Q: What is the target, and where does the binder sit?

A: It is a riboflavin biosynthesis protein RibD domain-containing protein from Actinomycetes. A helical minibinder lies across a site built from helices, strands and loops. Every verdict on binding comes from a predicted interface, so structures and outcomes alike are computed, not measured.

Q: Here is the target: MSELLVDFITSLDGYASGEGWPGFWGLEGPEYLAWLGEQPEATYLMGANTYRLMSGFAAGEVPKGQNEFRPEEEASVDELTQASKVVFSSALEEPLTWANSTLVRDDAVETVRGMKSNGSGLLSTIGSLSLCRSLLRAGLVDRFRVVMFPVITGATGEERIYDGYPDVALVSCLTRPGSVPSHPAAGRSARARQTDVPGGTARQRRCGRYCTVRLDK

And the starting binder, our first template: SSSSSSSSARASAYLAAQFFFHLASQISSALDDDDDDDDDRRRRRRDAQARIERPLRAYLDRLDDDDPLSQSRRRIAERALSQVRLFFSSS

The two are predicted to dock like this:
């Protein structure tokens, strides 16, 4: 049986982005990067727009006037290319040209239900917020992972992550009889601590917090 | 050894994937409309593109090119920006 992870990066007040903070990308510190590198591989579940952007990014075309990728960026592209990807779309046509990509035109919720029953390993969303809402409403989500950065985006916050979620209880995981925590940084709460800007001249600090919890079904 | 290289590459790949999730979500929200008026649709597309590109350009402007991590992030972010532009120019 596969487990389904829903995974977000968020501001303290629950937004996916704000002005000057696109997806809060670049606020990560070395401890968070090390932790990310230790996470298990997953099959990515995504929509058509995510697929279009990522596959184009992975195609290796060097935009005019831009530097070529170095080996470390190429290695990251190779990781995306090798990852198993399931693309839910009625608009895209086969064959998908990016390696290891499977197009599913059927209902996403029923497809994921089948994948969980028939597969093994980890499924992770890299999709629209609506897909995540649908999976939560269907009771299919096993883990909810939040990476919270200590930024309040009350004036410019976009894409409220929890908007439209059903009422769900999160189990403060793995303390149940017979369970053992497997998450090295799976706190049950995020605490706000903002470290320095990415690649800045300031010293590296811890930035962001991450919590992986299980949903109470 | 290749596991160590794969670990760093996997972290960078995950961040890129989350970034594209964010961009794709913004595109979907901005273009989810049943209005068939061509002028309104073109205006919404221009507005969406501007909203997506502005924070990314601000991010690029803050990067310190003396830092190897910032150099790597510049290369990734510039390619991502090119994909956003291509998305909006192809419709």

Binder F20 rests on target L53, M54 and F57, and binder Y59 on target W25. What do F20W and Y59K together do to complex formation?

A: It is predicted to be disfavoured. W20 keeps the same partners and K59 adds target P22, but binder S82 loses its hydrogen bond to target Q66. Neither change can be singled out, and the template stays.

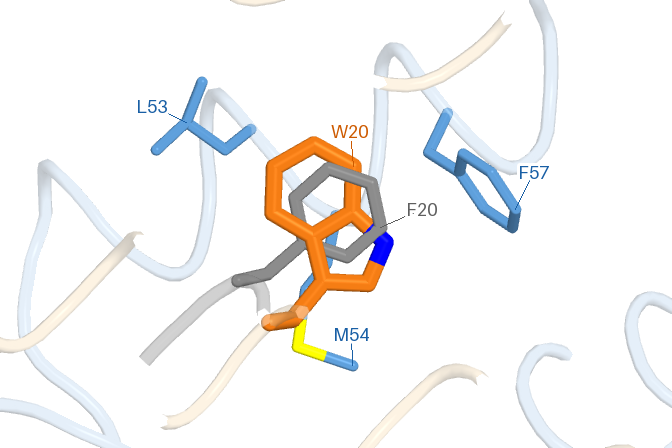
F20W beside target L53, M54 and F57, with the old side chain gray, the new one orange and target residues blue. Only one of the repeated predictions is pictured each time, with dashes for its possible hydrogen bonds; the discussion ignores those that don't recur across predictions.

Q: Binder D67, in a loop, has no steady target partner, while R79 lies against target F57, G60 and F69. True or false: D67P with R79Q alters binding very little.

A: False; predicted binding deteriorates. P67 makes no steady contact either. Q79 keeps F57 and hydrogen-bonds to the backbone of target E61, but gives up G60 and F69. Shorter reach may be the cost, though proline could also strain the loop.

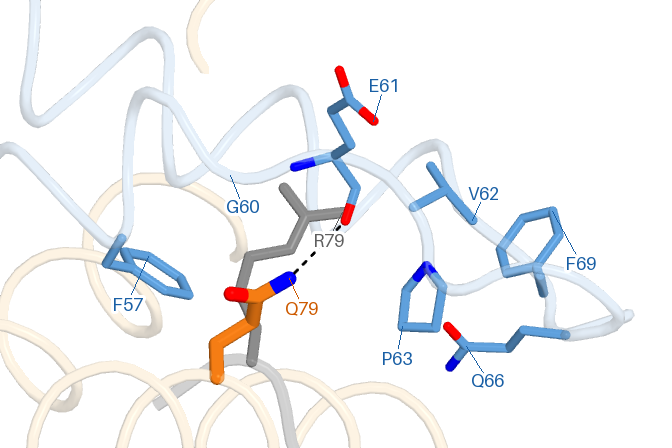
R79Q with target F57, G60, E61 and F69.

Q: Binder S25 only grazes target L129 and E159. Would S25N be an upgrade?

A: No, more of a wash in the prediction. N25 meets L129 and hydrogen-bonds to its backbone, but losses elsewhere, including binder R54's salt bridge to target E19, may offset that. The template is unchanged.

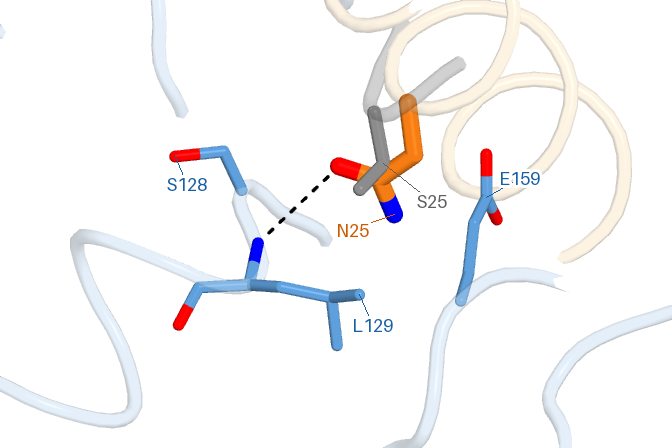
S25N with target S128, L129 and E159.

Q: Binder F21 contacts target F8 and the stretch from I126 to L129. Briefly, what is the expected effect of F21G together with S25N?

A: It is expected to enhance binding. G21 just brushes target T50, I126 and G127, while N25 again bonds to L129. Since S25N alone is neutral, removing the ring looks decisive, perhaps because it crowds the helix against the target. This mutant becomes the template.

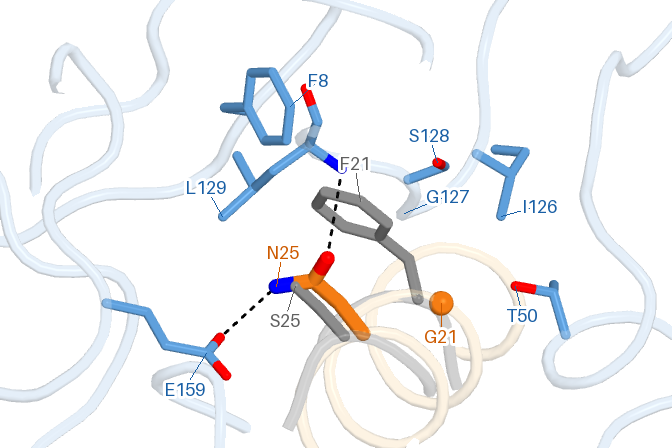
F21G and S25N with target F8, T50, I126, G127 and L129.

Q: Binder F19 leans on target P22 and W25. What is the prediction for F19I?

A: Complex formation is predicted to be unaffected. I19 holds W25 but lets go of P22, while binder H22 and L23 pick up W25, possibly compensating. The template keeps F19.

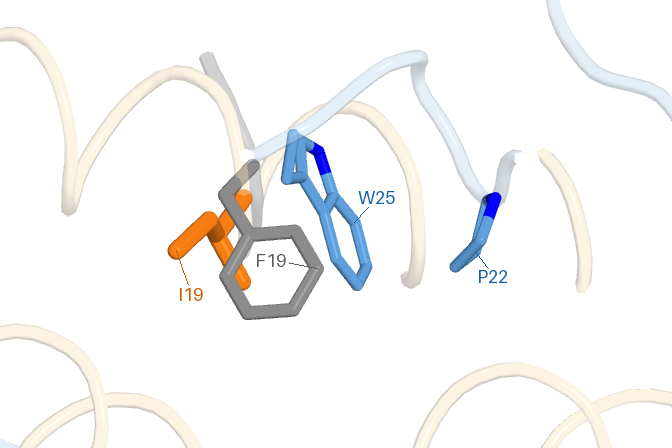
F19I with target P22 and W25.

Q: Binder R79 now touches target F57, V62 and F69 and hydrogen-bonds to the backbone of target N67. True or false: R79L makes little difference.

A: False; modelled binding weakens. Leucine retains those nonpolar partners and adds target Q66, but its side chain cannot donate a hydrogen bond. This loop seems to want a polar tip as well as a greasy stem.

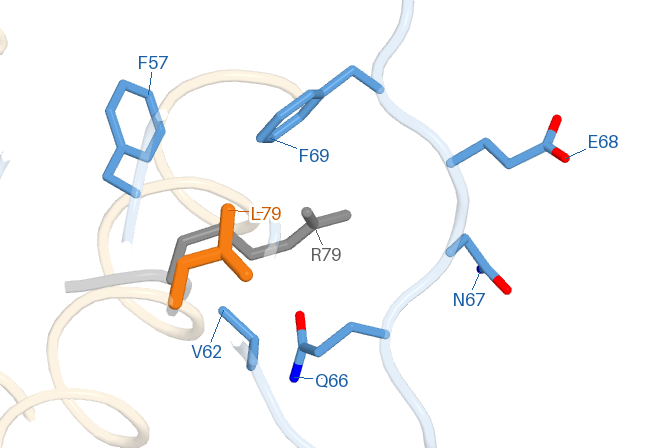
R79L with target F57, V62, Q66, N67 and F69.

Q: Binder G21 hardly meets the target, and I27 sits on target L53. Suppose someone swaps in G21F and I27V. Is that an upgrade?

A: No, a large predicted downgrade. F21 presses on target Y44 and I126, V27 keeps L53, and binder S28 loses its hydrogen bond to target N49. Renewed crowding at 21 fits the earlier result, although I27V may contribute.

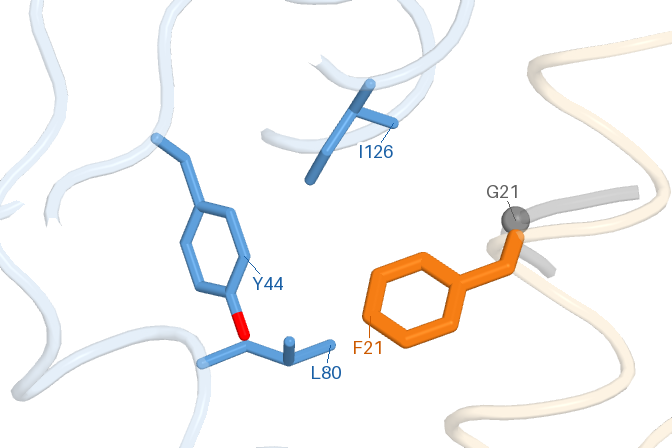
G21F with target Y44, L80 and I126, the old binder laid onto the new pose.

Q: Binder Y59 now contacts target P22 and W25. What should I expect from Y59M combined with G21Y, at the glycine skimming target I126?

A: Expect sharply diminished binding. Y21 meets I126, M59 keeps only W25, and the binder shifts, with its A9 and R10 losing contacts. A ring at 21 again appears hard to accommodate, but this mutant does not isolate it.

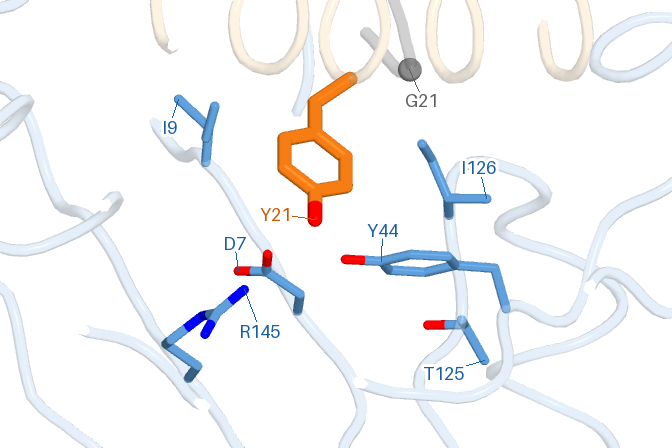
G21Y with target D7, I9, Y44 and I126, the old binder laid onto the new pose.

Q: Binder A13 sits against target S76 and L80, and binder L15 against target E28 and L36. How does complex formation fare with A13M and L15I?

A: It is predicted to be disfavoured. M13 reaches target Y44, E79 and L80, and I15 adds target W25. The contacts do not explain the decline or show which change causes it.

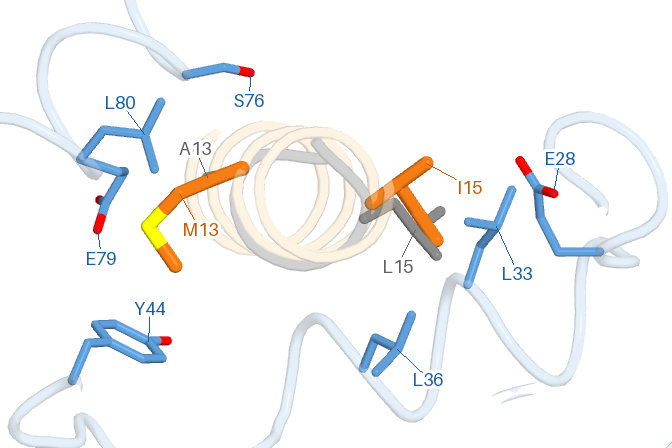
A13M and L15I with target E28, L36, Y44, S76, E79 and L80.

Q: Binder Y14 hydrogen-bonds to target D7 and also touches target L36 and Y44. True or false: Y14Q alters binding very little.

A: True, as modelled. Q14 keeps only L36, but binder Q18 now hydrogen-bonds to target D7 and Y32, plausibly taking over the polar role. The template retains Y14.

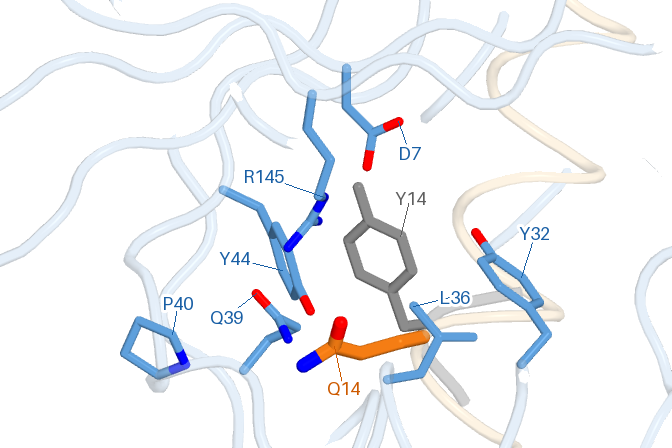
Y14Q with target D7, Y32, L36 and Y44.

Q: Binder A17 nestles against target M54 and I126. Would swapping in A17M be an upgrade?

A: No, the prediction is about even. Methionine keeps both partners and extends to target Y44 and L80. There seems to be room for a flexible chain but little reward for filling it, and A17 stays.

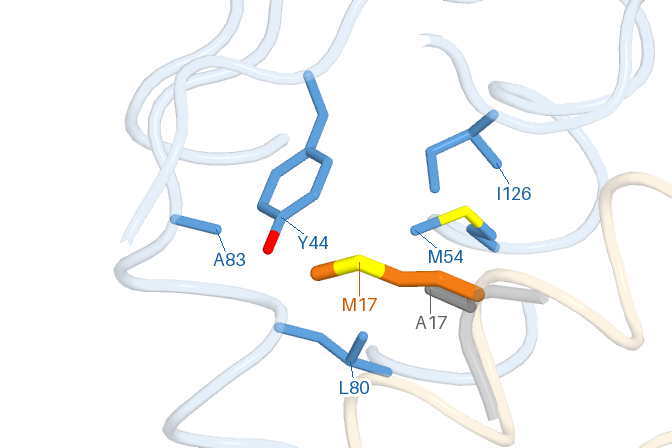
A17M with target Y44, M54, L80 and I126.

Q: In short, what is the expected effect of F19K, replacing the ring on target P22 and W25?

A: Essentially none is expected. K19 lies along target F24 and W25 and forms a salt bridge with target E28, which may make up for losing P22. The change is not carried forward.

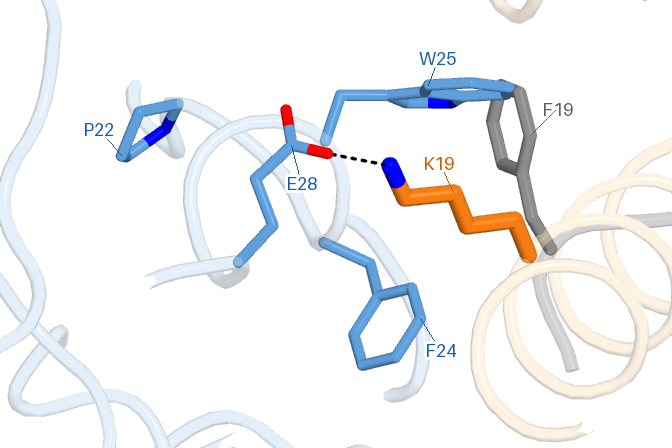
F19K with target P22, F24, W25 and E28.

Q: Binder F20 covers target L53, M54 and F57, while R79 spans target F57, V62, N67 and F69. What is predicted for F20E with R79M?

A: Complex formation is predicted to suffer. E20 loses L53, and M79 retains only F57. Placing a charge on a nonpolar patch and dropping the backbone bond to N67 could each hurt.

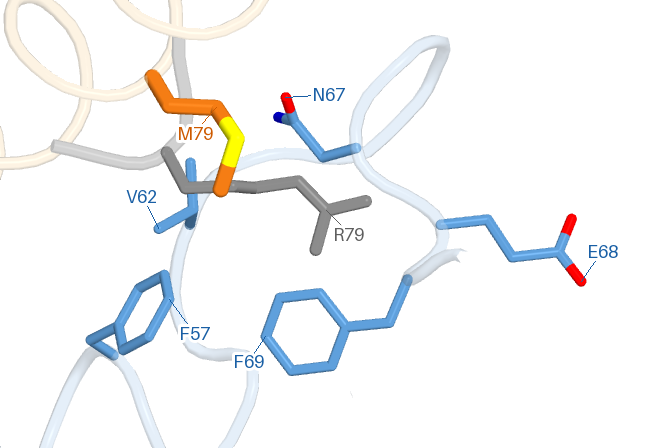
R79M with target F57, V62, N67 and F69.

Q: True or false: F19L, at that same contact with target P22 and W25, hardly affects binding.

A: False; predicted binding improves. L19 keeps both partners, while binder Q26 gains a hydrogen bond to target E158 and binder R79 reaches target P63. The smaller leucine may let the binder settle better while still holding P22, which isoleucine and lysine lose. This mutant becomes the template.

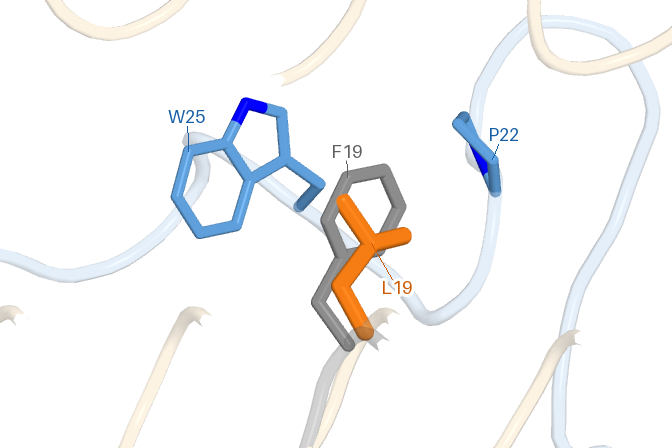
F19L with target P22 and W25.

Q: Binder L19 touches target P22 and W25, and Q26 bonds to target E158 and rests on E159. Would L19I with Q26I be an upgrade?

A: No, a predicted downgrade. I19 again misses P22, and I26 scarcely reaches the two glutamates. Branching near the backbone may fit poorly at 19, and a nonpolar side chain at 26 cannot hydrogen-bond; either could be responsible.

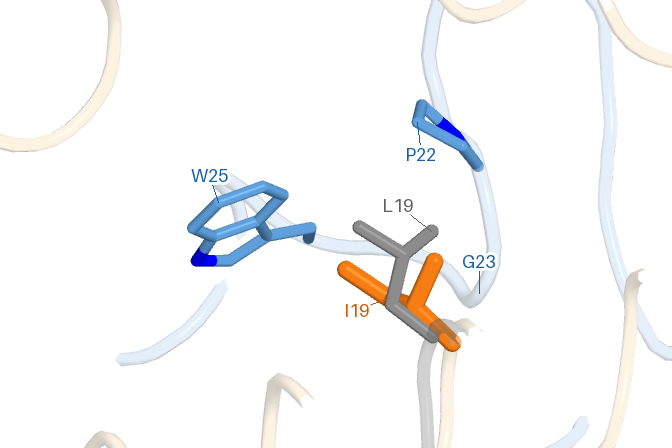
L19I with target P22, G23 and W25.

Q: Which design comes out best overall?

A: The template carrying F19L, F21G and S25N, which is predicted to bind far better than the start, with a confidently modelled interface: SSSSSSSSARASAYLAAQLFGHLANQISSALDDDDDDDDDRRRRRRDAQARIERPLRAYLDRLDDDDPLSQSRRRIAERALSQVRLFFSSS

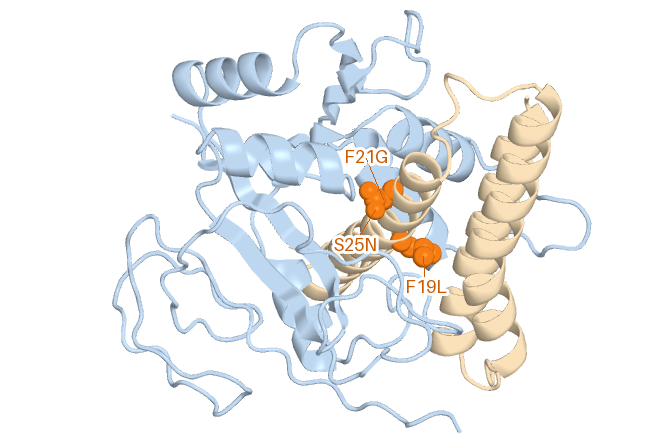
The whole final complex, with the target pale blue, the binder pale orange and side chains that differ from the start as orange spheres.

Q: So what does this target want from a binder?

A: The predictions favour a first helix that fits without crowding: glycine at 21, facing target I126 and G127, and leucine at 19, against target P22 and W25. The best design also keeps F20 on the nonpolar patch of target L53, M54 and F57, and polar N25 and Q26 by target L129, E158 and E159, though no separate benefit is shown for these. On the third helix, they favour arginine at 79, long enough to lie along target F57 and F69 and bond to the loop backbone.

Binder positions 14 and 17 look more forgiving, accepting glutamine and methionine respectively. The predictions argue against shorter, uncharged residues at 79 and, most strongly, aromatic rings at 21, where less side chain appears to give a better fit.